# Reading a nanobody interface, side chain by side chain

The starting design is a 113-residue nanobody that sits against helices and neighboring loops of a carrier domain-containing protein from Stappiaceae. All structures here are computed, and every change in binding is a model's prediction rather than a measurement.

Target: MNIELQERAVELSWLINWFREQNPTLASLADDDMESADFFAAEYIDSFGVIMLIEAAEQEFGIKFDEDDFQNRTFSKVSGLADIIRDKRTP

Starting nanobody: DVQLQASGGGSVQAGGSLRLSCVASQNIRRFVILGWYRQVPGSQRERVALIFSFNAIYAGSVEGRFTISRDNAKNSIYLQMNNLKPEDSAVYYCRAVGRSSYWGQGTQVTVSS

Predicted complex (target, then binder):
Amino acid sequence: MNIELQERAVELSWLINWFREQNPTLASLADDDMESADFFAAEYIDSFGVIMLIEAAEQEFGIKFDEDDFQNRTFSKVSGLADIIRDKRTP
Amino acid sequence: DVQLQASGGGSVQAGGSLRLSCVASQNIRRFVILGWYRQVPGSQRERVALIFSFNAIYAGSVEGRFTISRDNAKNSIYLQMNNLKPEDSAVYYCRAVGRSSYWGQGTQVTVSS
């Protein structure tokens, strides 16, 4: 069993489902394609959607994003955001 | 409470350049999205250029001609506009988005044929 893959699977699955709920046109994309995408450049959501995403992720996972998270180059990628959420959940 | 002060607009001939500036009253590292929108009378504000973290995104009509940048030390956002066209004439607004959304006052850009 790949422990590294299992440890972030919850965050990644939640994000993929959340994006699909916001944008039904994503239903036809493979999970792997969504995982590697820059969700803002690919227009999965707009800027209001980013505000909603931050709040939803903080509420779901009991975390708080900070300035360093917002300045992280990978924040805009689905996989990168999943990693950031995972890291903030782990002491 | 965040205030954004936009400046740098003016009148130029087609093919000219302008540089817009926007100074924030607070640390711009707090915002996940920084950018510029524009509006002509009777239309909605349209996205021109945004920075999401370090990723810049441009409207197709300005790509290759406009460059957005930021200077965290000066709490400032810039829009370098090159090879300006009459259709770029608009009021330009800066925006900062974090847990809330903030708009600057507009600065007029007028491009003559």
């Amino acid at each position: 069993m790949n422990i590294e893959l299992q440890e972030r699977a919850v965050e990644l699955s939640w994000l993929i489902n959340w994006f699909r709920e916001q944008n039904p046109t994503l239903a036809s994309l493979a999970d792997d394609d969504m995982e590697s995408a820059d969700f803002f450049a690919a227009e999965y959501i707009d800027s209001f959607g980013v505000i909603m995403l931050i709040e939803a992720a903080e509420q779901e996972f009991g975390i708080k994003f900070d300035e360093d998270d917002f300045q992280n180059r990978t924040f805009s990628k689905v996989s990168g955001l999943a990693d950031i959420i995972r890291d903030k959940r782990t002491p | 409470d965040v205030q954004l002060q936009a400046s740098g607009g003016g009148s130029v001939q087609a093919g000219g350049s302008l540089r817009l500036s926007c100074v924030a009253s607070q640390n711009i590292r707090r915002f996940v999205i920084l950018g510029w929108y524009r509006q002509v009378p009777g239309s909605q504000r349209e996205r021109v250029a945004l920075i999401f973290s370090f990723n810049a995104i441009y409207a197709g009509s300005v790509e290759g001609r406009f460059t957005i940048s930021r200077d965290n030390a000066k709490n400032s956002i810039y829009l370098q506009m090159n090879n300006l066209k009459p259709e770029d004439s608009a009021v330009y607004y800066c925006r900062a988005v974090g847990r809330s959304s903030y708009w600057g006052q507009g600065t007029q850009v007028t491009v003559s044929s």

The nanobody's CDR1 and CDR2 loops cover a hydrophobic patch around target Phe40, Val50 and Phe70. CDR1 also reaches the target's acidic Glu67 and Asp68, while CDR3 meets its Ser47, Ile51 and Glu58.

Numbering is sequential along each chain, with no antibody scheme applied. Each variant alters the nanobody and is compared with the working design, the best one at that point.

## 1. F54E

The binder's Phe54, in CDR2, rests against target Gln71 and Arg73. With glutamate here, the nanobody is predicted to bind much more tightly, and this becomes the working design.

Glu54 only grazes those residues, but binder Phe31 and Asn55 gain hydrogen bonds to them. An acid probably suits this polar, positively charged edge better than an aromatic ring, although no salt bridge appears.

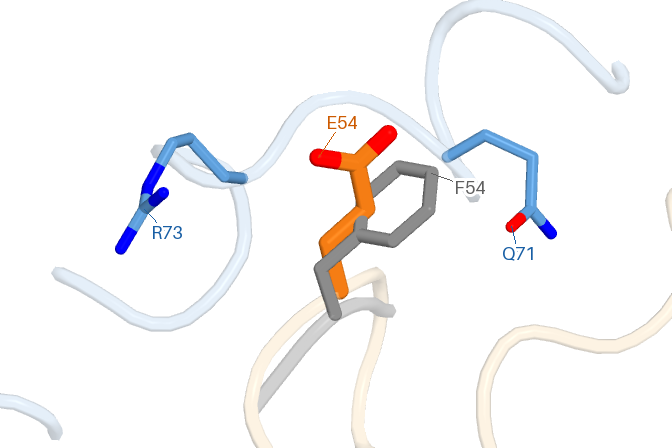
F54E beside target Gln71 and Arg73, with the old side chain gray, the new one orange and the target's residues blue. Dashes in these pictures mark polar contacts in a single prediction; the description keeps to bonds found in a majority of the models.

## 2. F52M

The binder's Phe52, also in CDR2, lies against target Phe39, Phe40, Val50, Phe75 and Ser76. The calculation favors methionine, which is carried forward.

Met52 keeps target Phe40, Val50 and Ser76, and binder Val32 gains contact with target Val50 and Ile54, though the hydrogen bonds gained with F54E disappear. A flexible hydrophobic chain may let the loops settle more comfortably.

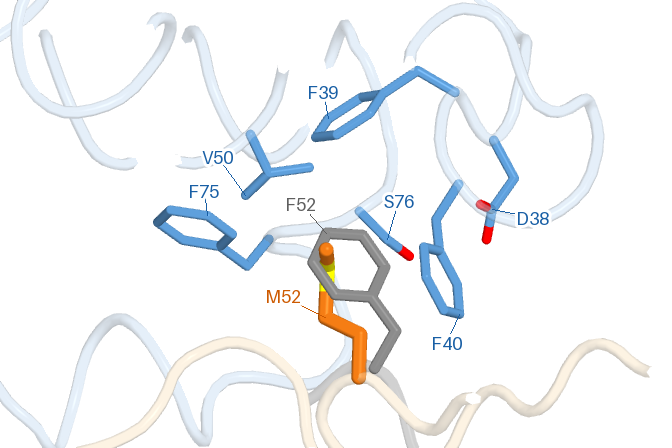
F52M among target Phe39, Phe40, Val50, Phe75 and Ser76.

## 3. N27Y/I57E/R95H/R99W

Binder Asn27 and Arg95 hydrogen-bond to target Glu67 and Ser47, respectively. Binder Ile57 covers target Phe40, Ala41 and Glu43, and binder Arg99 forms a salt bridge with target Glu58. The combination is predicted to be very harmful.

His95 keeps its bond, but Tyr27 has no stable partner, Glu57 leaves target Phe40 and sits near the like-charged Asp38, and Trp99 trades the salt bridge for hydrophobic contact and a hydrogen bond. Any of these could contribute.

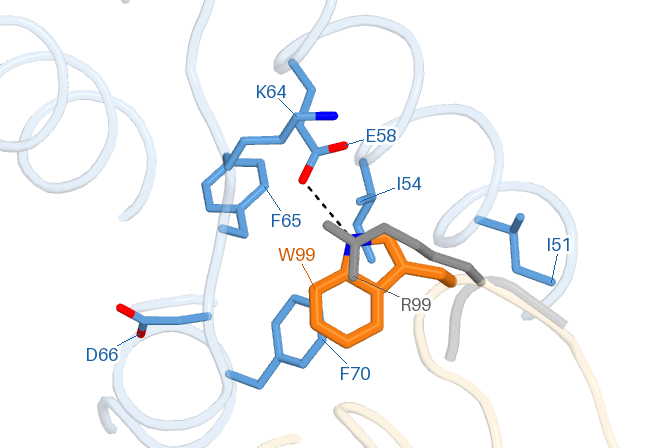
R99W near target Ile54, Glu58, Lys64, Phe65 and Phe70.

## 4. V32W/M52W/G98M/R99K

Binder Val32 touches target Val50, Ile54, Phe70 and Phe75, with binder Met52 on the same patch. In CDR3, Gly98 skims target Ile51 and Arg99 pairs with target Glu58. The calculation strongly disfavors this variant.

The model cannot place it with confidence. The tryptophans may overcrowd the patch, but their effect cannot be separated from the CDR3 changes.

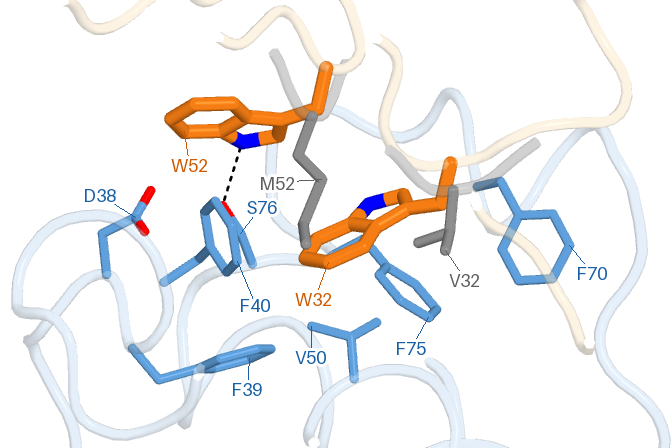
V32W and M52W with target Phe40, Val50, Phe70 and Phe75.

## 5. V32L/M52F/S53P/E54W

Besides the binder's hydrophobic Val32 and Met52, this changes Ser53, which hydrogen-bonds to the backbone of target Gln71, and Glu54, now lying against target Arg73. Predicted binding is much weaker.

No reliable docked arrangement emerges. The variant undoes both earlier gains, and proline could also distort CDR2.

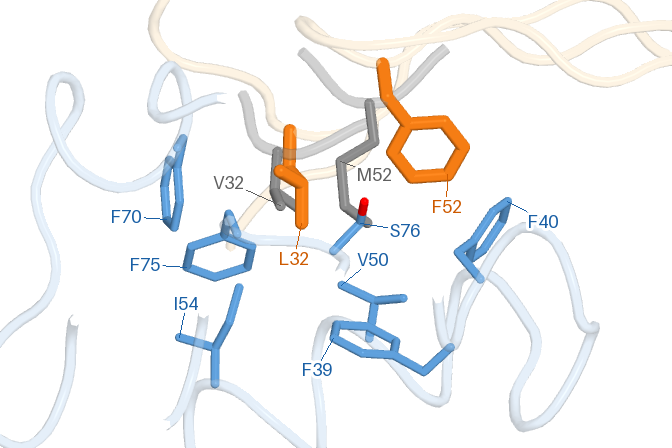
V32L and M52F with target Phe40, Val50, Ile54 and Phe70.

## 6. V32M/M52K/N55Y/I57V

Binder Val32 and Met52 change alongside Asn55, which touches target Phe40 and hydrogen-bonds to Ser76, and Ile57, which also touches target Phe40. This set is heavily disfavored by the calculation.

Its position on the target is uncertain. Lysine's charge on a hydrophobic patch is a plausible culprit, though it is never tested alone.

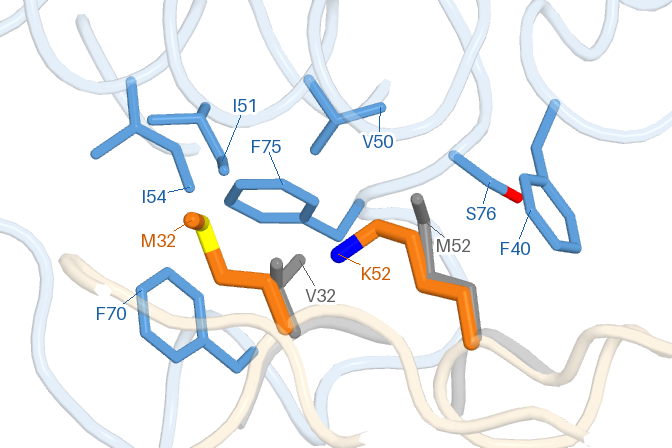
M52K and V32M laid onto the earlier design's pose, near target Phe40, Val50 and Phe70.

## 7. R29S/I51L/S53Y/A56S

Binder Arg29 forms salt bridges with target Glu67 and Asp68, and binder Ser53 bonds to the backbone of target Gln71. The binder's Ile51 and Ala56 only brush target Phe40. Together, the substitutions are predicted to be harmful.

Ser29 hydrogen-bonds to target Glu67 but cannot pair charges, while Tyr53 leans on target Gln71 and Arg73 without the backbone bond. Leu51 and Ser56 stay marginal. The lost salt bridges may explain part of the decline.

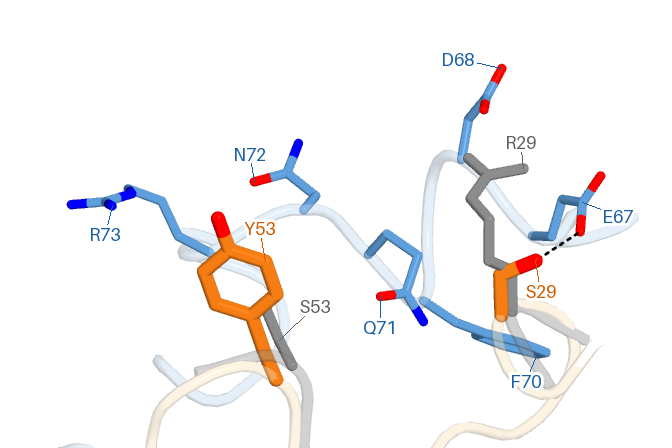
R29S and S53Y near target Glu67, Asp68, Gln71 and Arg73.

## 8. I33T

The binder's Ile33, in CDR1, nestles against target Phe40, Ser47 and Val50. With threonine, the design is predicted to bind more weakly.

Thr33 hardly reaches the patch, and binder Met52 loses target Val50. The smaller, more polar side chain probably leaves this spot underfilled, despite a new hydrogen bond from binder Tyr37 to target Ser47.

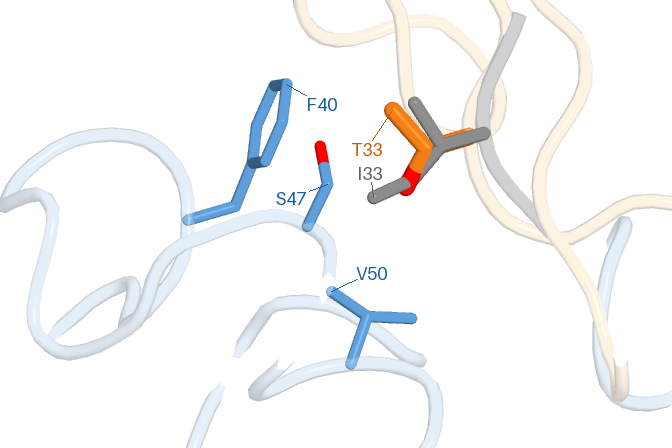
I33T facing target Phe40, Ser47 and Val50.

## 9. R99Q

Binder Arg99 pairs with target Glu58 and hydrogen-bonds to the backbone of Phe65, although it lies near the target's positive Lys64. The calculation disfavors glutamine.

Gln99 retains only a faint contact with target Lys64. Arginine's salt bridge and hydrogen bond apparently outweigh the repulsion.

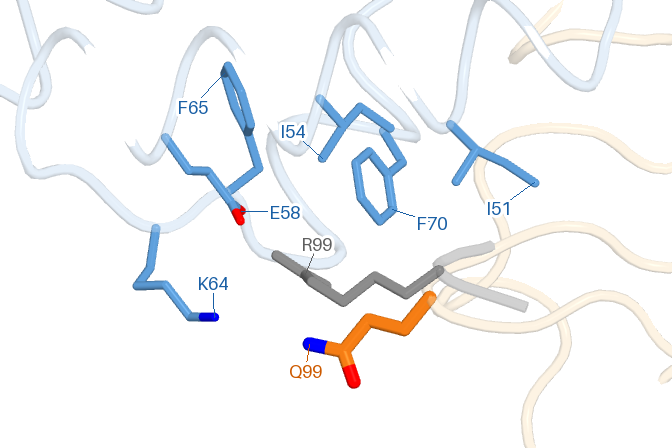
R99Q near target Glu58, Lys64 and Phe65.

## 10. S53A/N55S/A56T/V97E

In CDR2, Ser53 and Asn55 hydrogen-bond to target Gln71 and Ser76, respectively, and Ala56 skims target Phe40. In CDR3, Val97 touches target Ile51. The set is predicted to be helpful and becomes the working design.

Ser55 now bonds to target Asp38, and Glu97 takes over target Ser47 from binder Arg95. Ala53 and Thr56 touch only lightly, while binder Val32 shifts toward target Ile51. The rearranged hydrogen bonds may fit better, but no single substitution can take the credit.

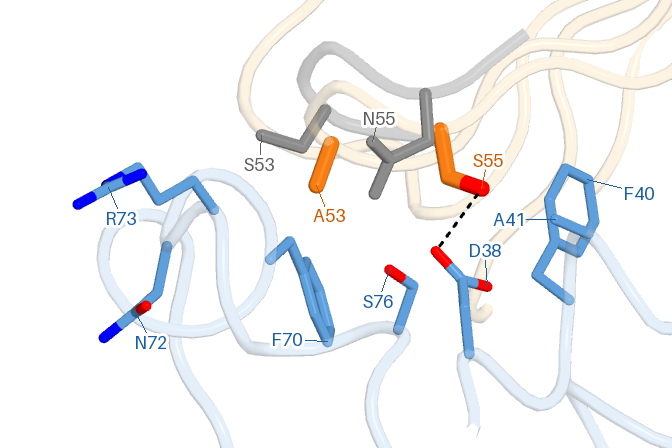
N55S and S53A near target Asp38, Phe40, Arg73 and Ser76.

## 11. R30L

The binder's Arg30, in CDR1, rests against target Glu67 without a salt bridge. Leucine is predicted to be harmless but no improvement, so arginine stays.

Leu30 makes the same contact, suggesting that charge matters little here.

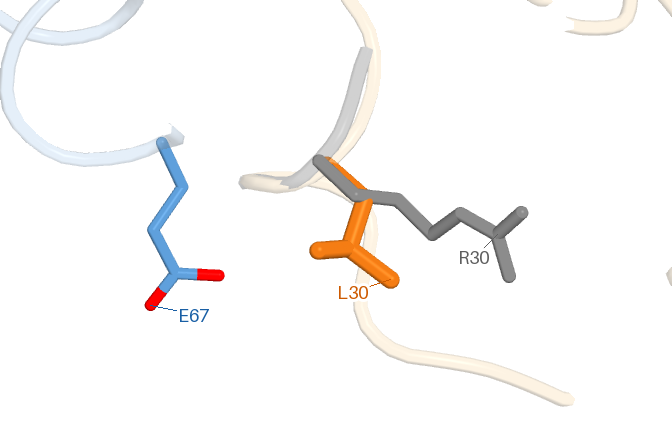
R30L beside target Glu67.

## 12. G98P

Binder Gly98 makes only glancing contact with target Ile51. Proline here is predicted to be very harmful.

Pro98 is just as peripheral, yet binder Arg30 loses target Glu67 and binder Val32 loses target Ile51. Local contacts do not explain so large a drop; CDR3 may need glycine's backbone freedom.

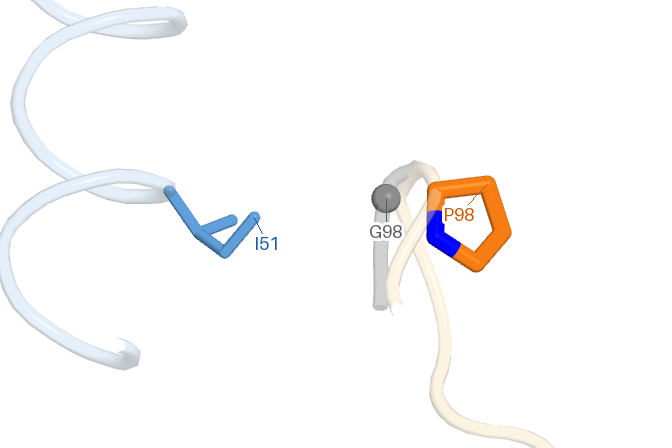
G98P beside target Ile51.

## 13. A53D/I57M/E97L/R99F

Binder Ala53 lies loosely along target Phe70 to Arg73, and binder Ile57 covers target Phe40, Ala41 and Glu43. In CDR3, Glu97 bonds to target Ser47 and Arg99 to target Glu58. The variant is predicted to bind far more weakly.

The model finds no dependable way to dock it. Neither new CDR3 side chain can make those polar bonds, which could account for some of the loss.

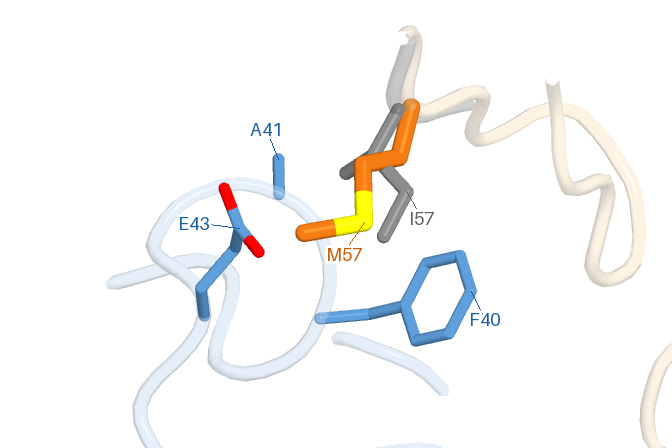
I57M laid onto the earlier design's pose, beside target Phe40, Ala41 and Glu43.

## 14. F31W

The binder's Phe31, in CDR1, just grazes target Phe70 and Gln71. Tryptophan leaves predicted binding about the same and is not adopted.

Trp31 stays on the fringe, where there seems to be room for it. Neighboring Val32 swaps target Ile51 for Val50 and Phe75.

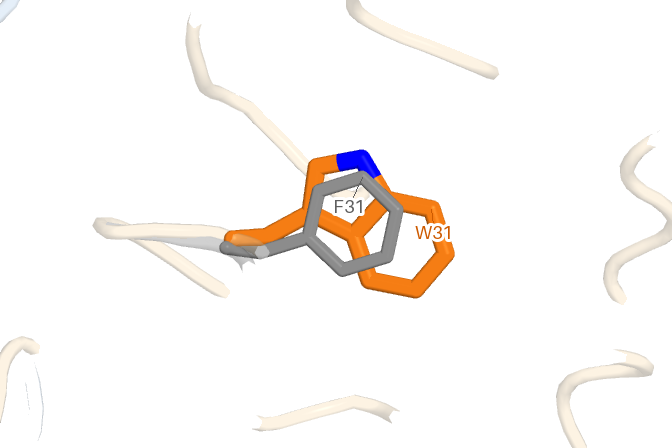
F31W, with no target residue close enough to be drawn.

## 15. R30H

Binder Arg30, still against target Glu67, becomes histidine. The calculation has no real preference, and the working design stands.

His30 hydrogen-bonds to target Glu67 without evident benefit. As with leucine, the position looks tolerant.

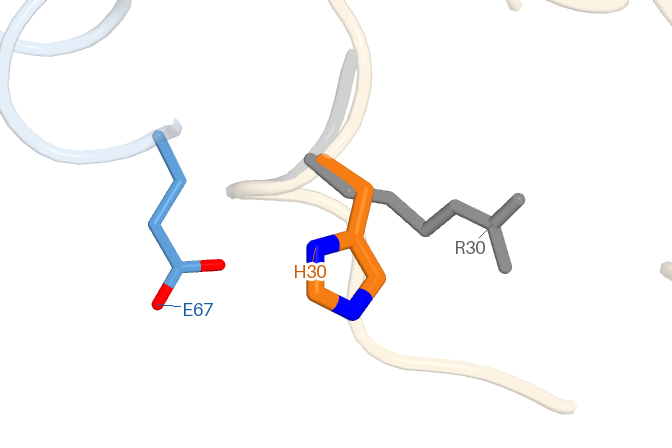
R30H beside target Glu67.

## 16. S55F

The binder's Ser55 hydrogen-bonds to target Asp38. Phenylalanine is strongly disfavored by the calculation.

Phe55 reaches target Phe40, but the hydrogen bond disappears and binder Ile57 loses target Ala41. This spot seems to suit a small polar side chain, consistent with tyrosine's presence in an earlier disfavored set.

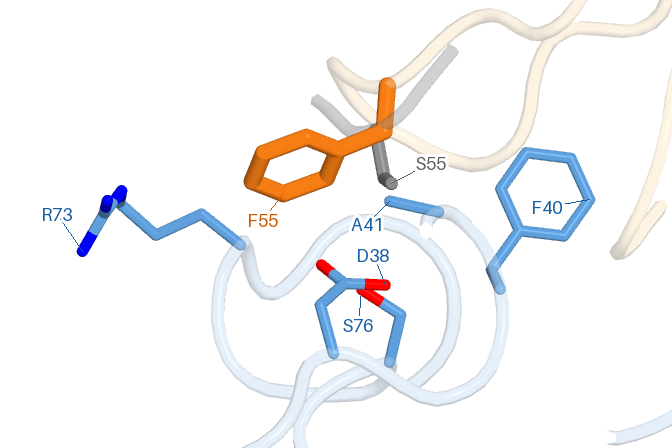
S55F near target Asp38, Phe40 and Ala41.

## 17. I33H

Binder Ile33 still sits against target Phe40, Ser47 and Val50. With histidine, predicted binding weakens sharply.

The complex can no longer be modelled with confidence. Taken with threonine, this suggests that the site needs isoleucine's nonpolar character and shape.

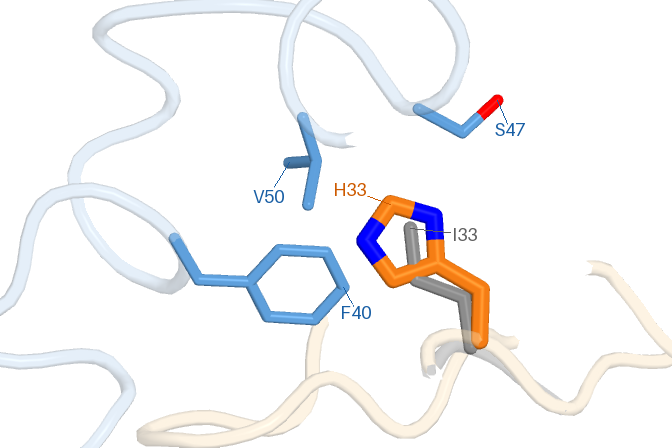
I33H laid onto the earlier design's pose, facing target Phe40, Ser47 and Val50.

## What this target wants

The best design is variant 10, carrying F52M/S53A/F54E/N55S/A56T/V97E. It is predicted to bind much more tightly than the start, with a confidently modelled interface.

Final nanobody: DVQLQASGGGSVQAGGSLRLSCVASQNIRRFVILGWYRQVPGSQRERVALIMAESTIYAGSVEGRFTISRDNAKNSIYLQMNNLKPEDSAVYYCRAEGRSSYWGQGTQVTVSS

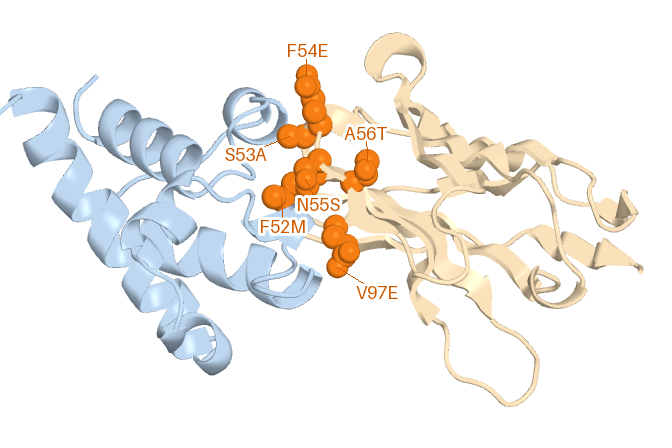
The final complex, with the target pale blue, the binder pale orange and side chains that differ from the start as orange spheres.

The predictions favor aliphatic side chains over the target's patch around Phe40, Val50 and Phe70. The binder's Ile33 and Met52 have the clearest support, while its Val32 and Ile57 are changed only in groups.

Around that core, they favor matched polar partners: binder Glu54 near target Arg73, Ser55 at target Asp38 and Arg99 at target Glu58. Binder Arg29 at target Glu67 and Asp68, and Glu97 at target Ser47, fit the pattern but are never tested alone. Binder positions 30 and 31 tolerate the substitutions tried.

On the nanobody, the calculations argue against polar residues at 33, phenylalanine at 54 or 55, proline at 98 and giving up the salt bridge at 99.